Substitutions in a nanobody against a Microbacterium DUF6907 protein

The target is a DUF6907 domain-containing protein from an unclassified Microbacterium, possibly one domain of it: MTLTNGRIDAPCPVWCTGDHDASKDRRLTHRSNPAAVAAVERRGRLEDGPSIAVTVDLIVGLEQSHSELWVWLGPEDDASRGMAISFESAQRLSRALAQTLESAQQS

The starting nanobody, numbered sequentially rather than by an antibody scheme: QVQLQESGGGLVQAGGSLRLSCAASGSTISDYTPGWYRQAPGKQREFVAISYIRGTDYAGSVKGRFTISRDNAKNTVYLQMNSLEPEDTAVYYCNVQRPGLGYWGQGTQVTVSA

Structure prediction before any mutation:
Amino acid sequence: MTLTNGRIDAPCPVWCTGDHDASKDRRLTHRSNPAAVAAVERRGRLEDGPSIAVTVDLIVGLEQSHSELWVWLGPEDDASRGMAISFESAQRLSRALAQTLESAQQS
Amino acid sequence: QVQLQESGGGLVQAGGSLRLSCAASGSTISDYTPGWYRQAPGKQREFVAISYIRGTDYAGSVKGRFTISRDNAKNTVYLQMNSLEPEDTAVYYCNVQRPGLGYWGQGTQVTVSA
């Protein structure tokens, strides 16, 4: 459903929460519920002494605006360590992660 | 752009209660992870409370006395502060963040008299 004049009456994608910001320029933005992954993060450098393992939630979500699909990902509590990347980049990252984990198991 | 406006601060006697509000505009707060921070004169800004997707967390000094909550219908985050102590005196800041993007409010003063 391509917009002919920027109207917002087109249906949401299946993954959209429907919880849009209806004001101003953002009313055409669709967002998913984020997926949260409980992770154990190692903080500190090995050469600097004992490292600390801490629990962090890594979150992943979708955002679509004007037919551009983006994936945002990173720690939930530290925006400076997160990013928004294109959907294609996220697909490449997913494949690289899977391949890396598989190689660690092929000993 | 998200804009955050804190309110509900003021002067209160020790043992009293206040509820801070943080109204968001320009986006829905449900897209972000909200938190509260505070800064006393001459000190660094410190963490107070955060509302993660999976639960809440608090600074040790406020645990059991402060409660973060949100009302998505009003696009607002709250900090309920009970059993206030003079050490809680600070400017309180609302924050919302997600990976790669974060916003801060301008702060609201809380003063707790002995």

All structures here are computed, and the effect of each substitution is inferred from how the modelled interface scores, not from measurement.

What does T33S+Y52K do to the starting design? Predicted binding is stronger, and this variant becomes the parent. In CDR2, Y52 lies against target E76 and D77 and hydrogen-bonds to D77. K52 stays against E76 and forms a salt bridge with target D57, so a positive charge seems to suit this acidic patch. In CDR1, S33 keeps threonine's hydrogen bond to target E76.

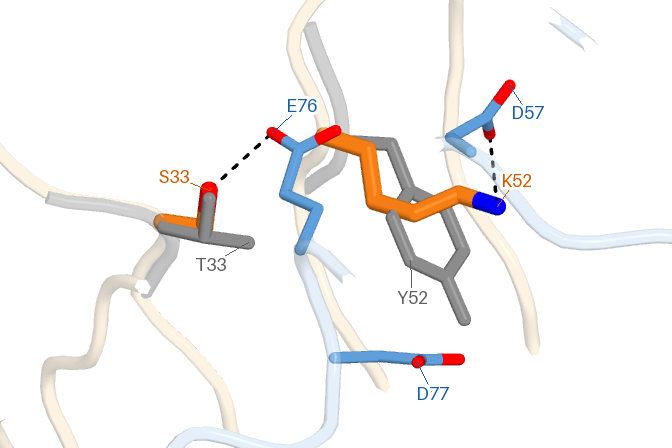
Y52K and T33S near target D57, E76 and D77, with old side chains gray, new ones orange and target residues blue. These views use one predicted model apiece and draw its polar contacts as dashes; the description keeps to bonds found in a majority of the models.

How does I53E+R98S fare? It is predicted to bind far worse, with no reliable placement on the target. The parent's I53 rests on target P34, A36 and E76, where glutamate would bring like charges together. Serine is probably too short to replace CDR3's R98, which lies on target W72 and pairs with E63.

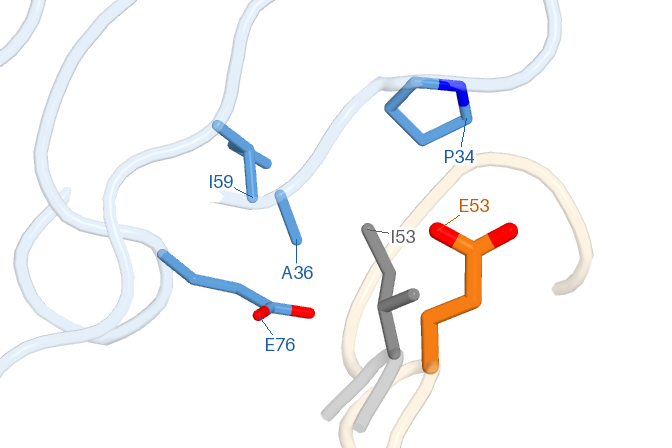
I53E laid onto the parent's pose, with target P34, A36, I59 and E76.

What follows from D31G+P99G? Predicted binding is much weaker, and the model cannot settle on a complex. Binder D31 forms a salt bridge with target R31, while P99 nestles against target I59, W72, L73, G74 and G82. Glycines remove both side chains and probably loosen the loops.

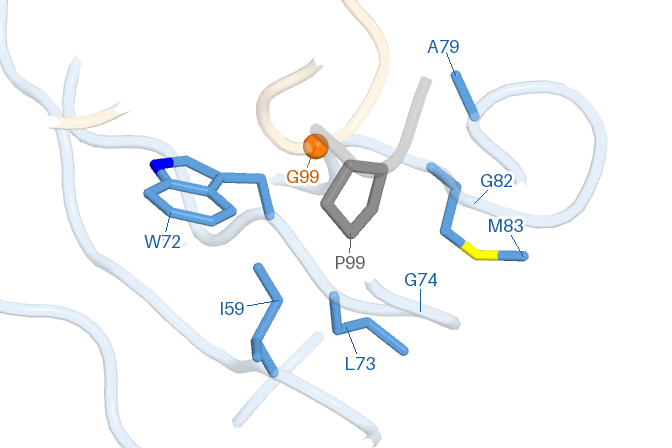
P99G laid onto the parent's pose, with target I59, W72, L73, G74, A79, G82 and M83.

What about S30T+S33E in CDR1? This variant is far inferior by the score and has no dependable pose. The parent's S30 hydrogen-bonds to target D19, and S33 to target E76. Threonine retains a hydroxyl, whereas glutamate would face another acid, making S33E the likelier cause.

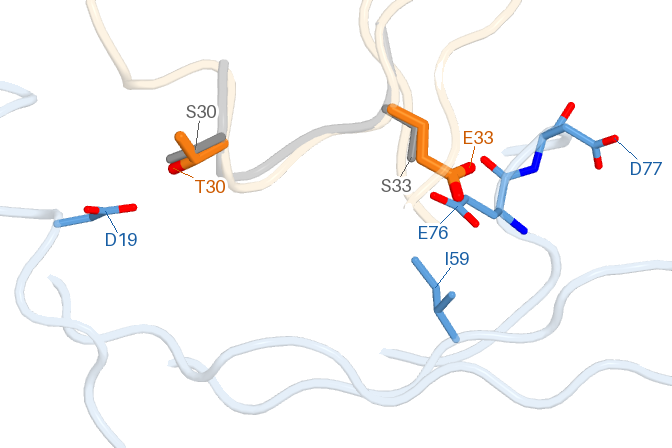
S33E and S30T laid onto the parent's pose, with target D19, I59, E76 and D77.

How do the two tyrosines of S27Y+R98Y compare with the parent? Predicted binding is far weaker, and the docking is uncertain. Binder S27 only grazes target S23 and R31, so it has little to lose. Tyrosine at 98 gives up the charge that pairs with target E63, though either ring might also fit poorly.

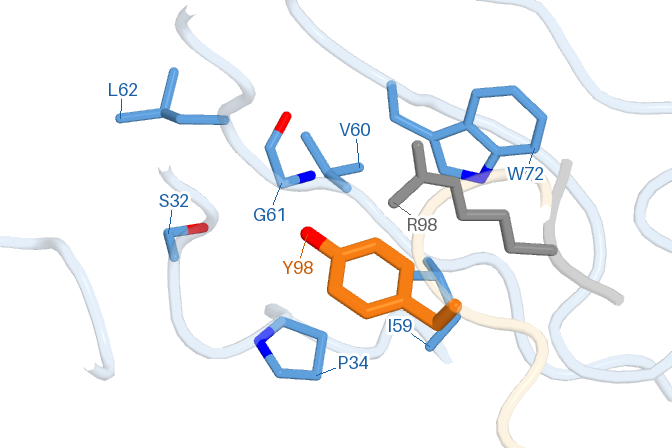
R98Y with target S32, P34, I59, V60, G61, L62 and W72.

What is the effect of S33I+R98H? The variant is predicted to bind much worse and finds no convincing pose. Isoleucine cannot make S33's hydrogen bond to target E76. Histidine, shorter than arginine and mostly neutral, may not reproduce R98's contacts with target W72 and E63.

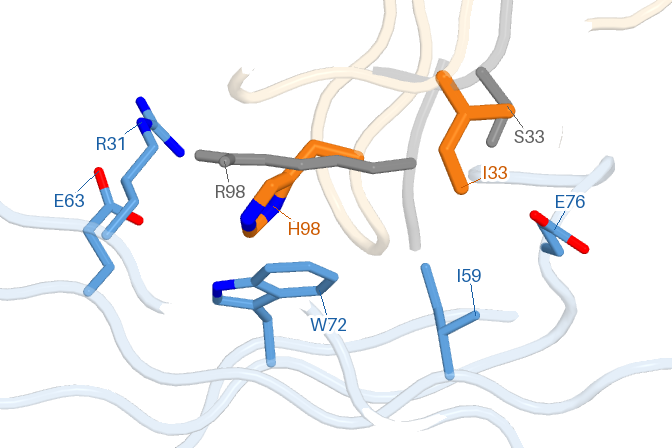
R98H and S33I with target R31, I59, E63, W72 and E76.

Where does R54L+G100A lead? It is superior by the score and becomes the parent. In CDR2, R54 touches only target A36 at this stage, whereas L54 lies across A36, A38 and D57. In CDR3, A100 preserves the backbone hydrogen bond to target A79 and adds contact with M83. Both add nonpolar packing, which plausibly accounts for the gain.

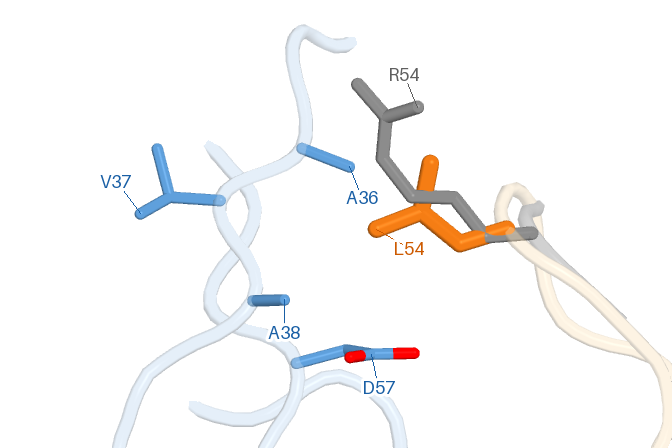
R54L with target A36, V37, A38 and D57.

What happens with G26L+Q97N? Predicted binding becomes far weaker, with no trustworthy complex. The parent's Q97 lies on target D77 and hydrogen-bonds to the backbone of D78 and A79, which the shorter asparagine may not reach. Binder G26 has no consistent contact, but leucine there could alter the shape of CDR1.

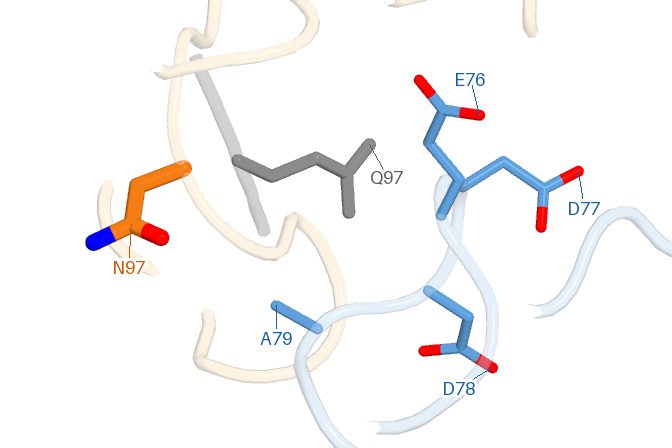
Q97N laid onto the parent's pose, with target E76, D77, D78 and A79.

How does CDR1 respond to S27A+D31N? The variant is predicted to bind better, and both substitutions are carried forward. Binder D31 pairs with target R31 but sits near the like charge of D19. Neutral N31 gives up that salt bridge and hydrogen-bonds to target D21 and the backbone of D19. Binder T28 and Y32 also gain hydrogen bonds to D21, and T28 another to the backbone of target H20. A27 only brushes D21, so relief of repulsion at 31 is the likelier explanation.

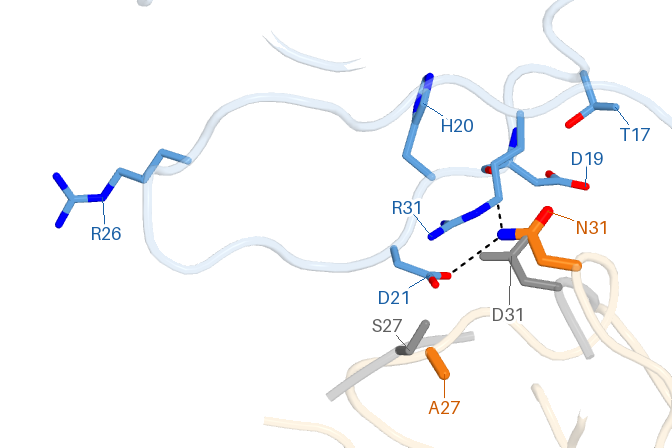
D31N and S27A with target T17, D19, H20, D21, R26 and R31.

What does S30T+Y32H change? It is far inferior by the score. T30 keeps the hydrogen bond to target D19, but H32 loses tyrosine's packing and hydrogen bond with target D21. Binder T28 and N31 lose their bonds to D21 too, and T28 its bond to H20, suggesting that Y32 supports this whole network.

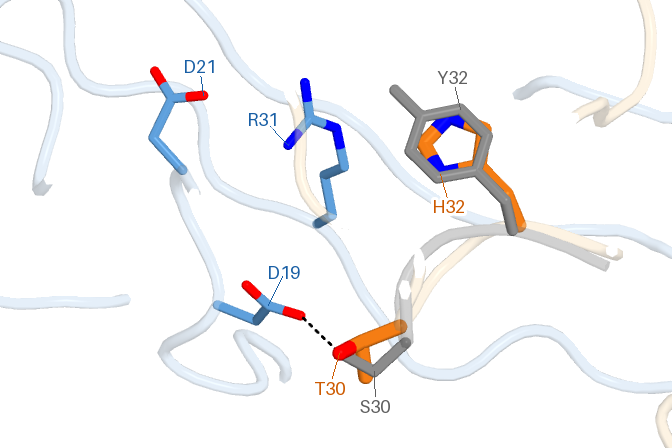
S30T and Y32H with target D19, D21 and R31.

What comes of K52Q+L101M? Predicted binding is much weaker, and the nanobody's position becomes uncertain. Glutamine cannot form K52's salt bridge with target D57. Binder L101 only skims target R31 and A79, so the lost charge is the more apparent cause.

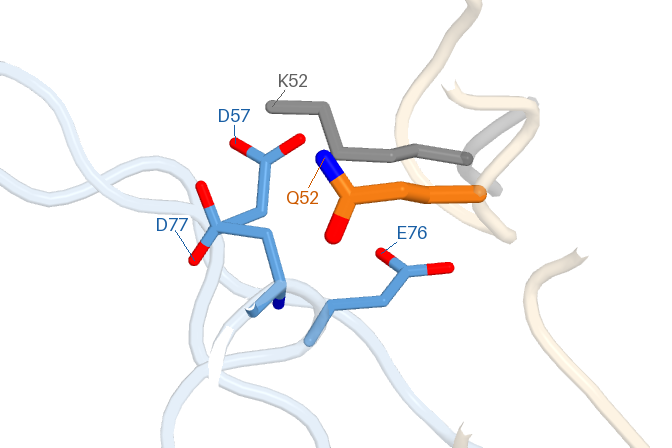
K52Q laid onto the parent's pose, with target D57, E76 and D77.

How does N31D+P99G perform? It is predicted to bind far worse, without a credible pose. Aspartate returns a negative charge to the neighborhood of target D19 and D21, where N31 makes hydrogen bonds. Glycine removes the proline ring from the surface around target W72.

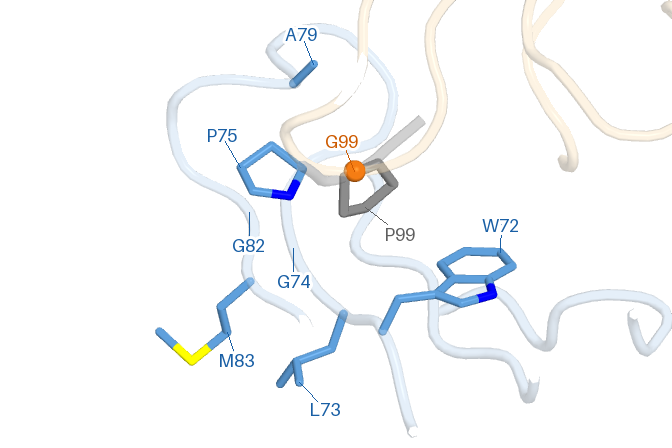
P99G laid onto the parent's pose, with target W72, L73, G74, P75, A79, G82 and M83.

And N31K+P99N, at the same positions? By the score it is greatly inferior, and no reliable complex emerges. Lysine might complement target D19 and D21, but it replaces N31's compact amide and could repel target R31. Asparagine at 99 puts a polar group against a largely nonpolar patch.

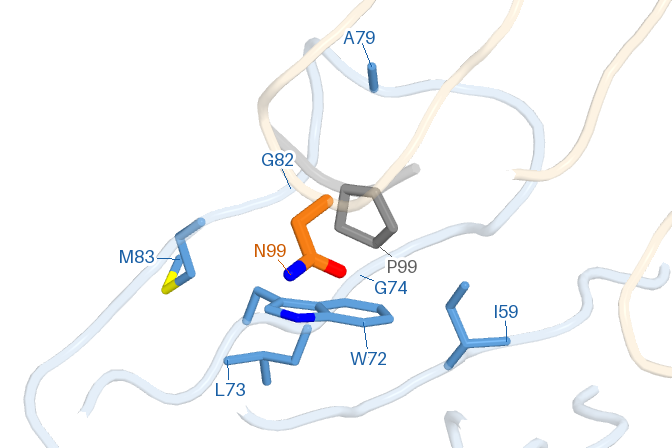
P99N laid onto the parent's pose, with target I59, W72, L73, G74, A79, G82 and M83.

What does T28I+G102S bring? Predicted binding is stronger, making this the new parent. Like threonine, I28 lies on target D19 and bonds through its backbone to D21, but the hydrogen bond to target H20 is gone. Binder position 102 has only glancing contact with target A79, before and after. Elsewhere, K52 loses packing on target D57 while keeping the salt bridge, and the binder's own D57 nears the like charge of target D77. These contacts do not explain the gain.

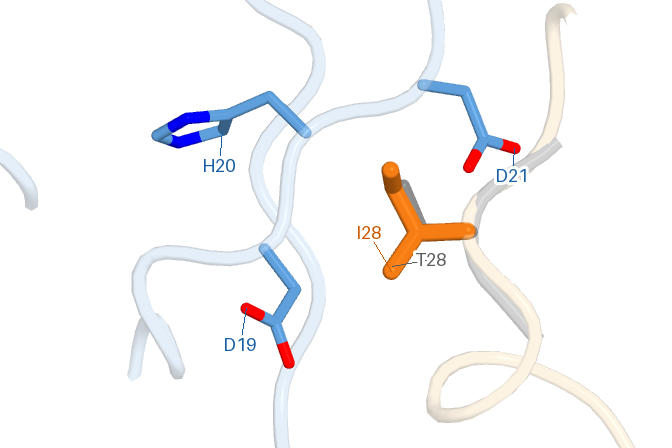
T28I with target D19, H20 and D21.

What is the result of S30N+P99E? The variant is predicted to bind much worse, and its pose is unresolved. Asparagine could in principle replace S30's hydrogen bond to target D19. Glutamate at 99 would press a charge against target I59, W72 and L73, which seems the costlier change.

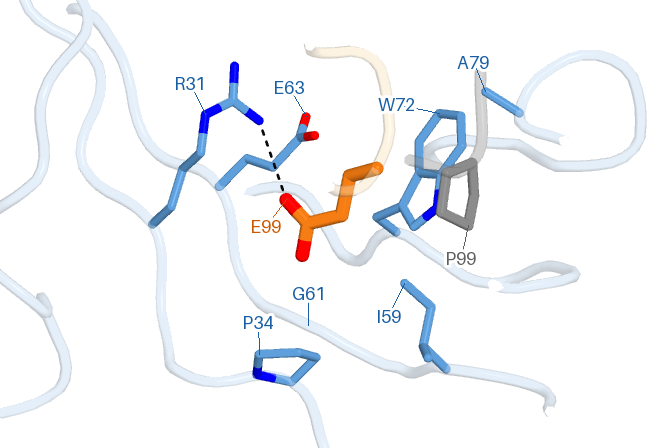
P99E with target R31, P34, I59, G61, E63, W72 and A79.

How does S30K+L101V compare? Predicted binding is about the same, so the parent is retained. K30 exchanges serine's hydrogen bond to target D19 for a salt bridge, and V101, like leucine, scarcely meets target A79. An exposed salt bridge may be worth little more than the bond it replaces.

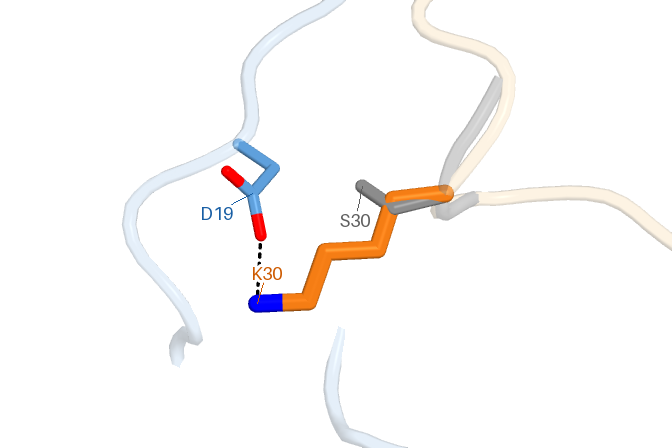
S30K with target D19.

What does L54F+R98L do? It is far inferior by the score, with no well-defined binding mode. Phenylalanine may be too bulky where L54 rests on target A36, A38 and D57. The parent's R98 still lies on target W72 but no longer pairs with E63, so that salt bridge cannot explain this loss. Leucine may simply lack arginine's reach and flat end group.

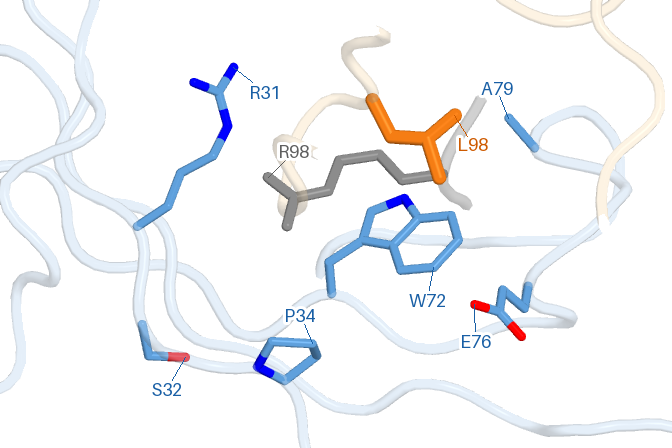
R98L with target R31, S32, P34, W72, E76 and A79.

The best design overall carries S27A+T28I+D31N+T33S+Y52K+R54L+G100A+G102S. It has a confidently modelled interface and is predicted to bind far better than the start.

Its sequence is: QVQLQESGGGLVQAGGSLRLSCAASGAIISNYSPGWYRQAPGKQREFVAISKILGTDYAGSVKGRFTISRDNAKNTVYLQMNSLEPEDTAVYYCNVQRPALSYWGQGTQVTVSA

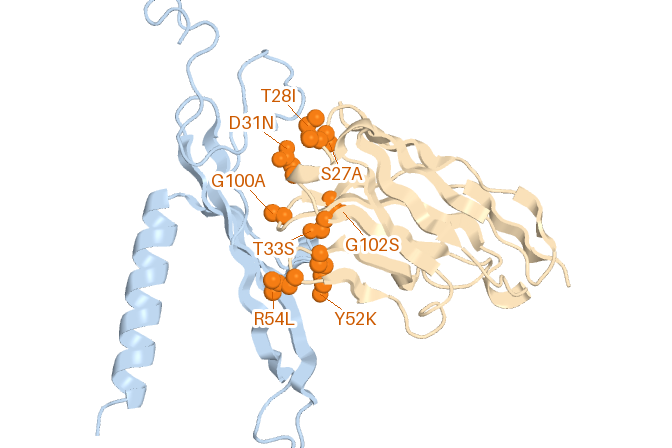
The final complex, with the target pale blue, the binder pale orange and side chains that differ from the start as orange spheres.

What, then, does this target want from a binder? Substitutions came in pairs, so each single preference is an inference. In CDR1, the predictions favor hydrogen-bond donors facing target D19 and D21: serine at 30 (lysine appears tolerated), neutral asparagine at 31 and tyrosine at 32. Beside them, I28 packs on D19, and a small hydroxyl at 33 meets target E76. In CDR2, they favor lysine at 52 for target D57, and aliphatic side chains at 53 and 54 over target P34, A36 and A38. In CDR3, they favor Q97 reaching the target backbone at D78 and A79, R98 on W72, P99 against I59, W72 and L73, and a small alanine at 100 beside M83.

The predictions argue against acidic side chains at binder positions 31, 33, 53 and 99, and against shortening Y32 or Q97 or neutralizing K52. Above all, they favor keeping R98 and P99, since every variant that replaces either is predicted to bind far worse.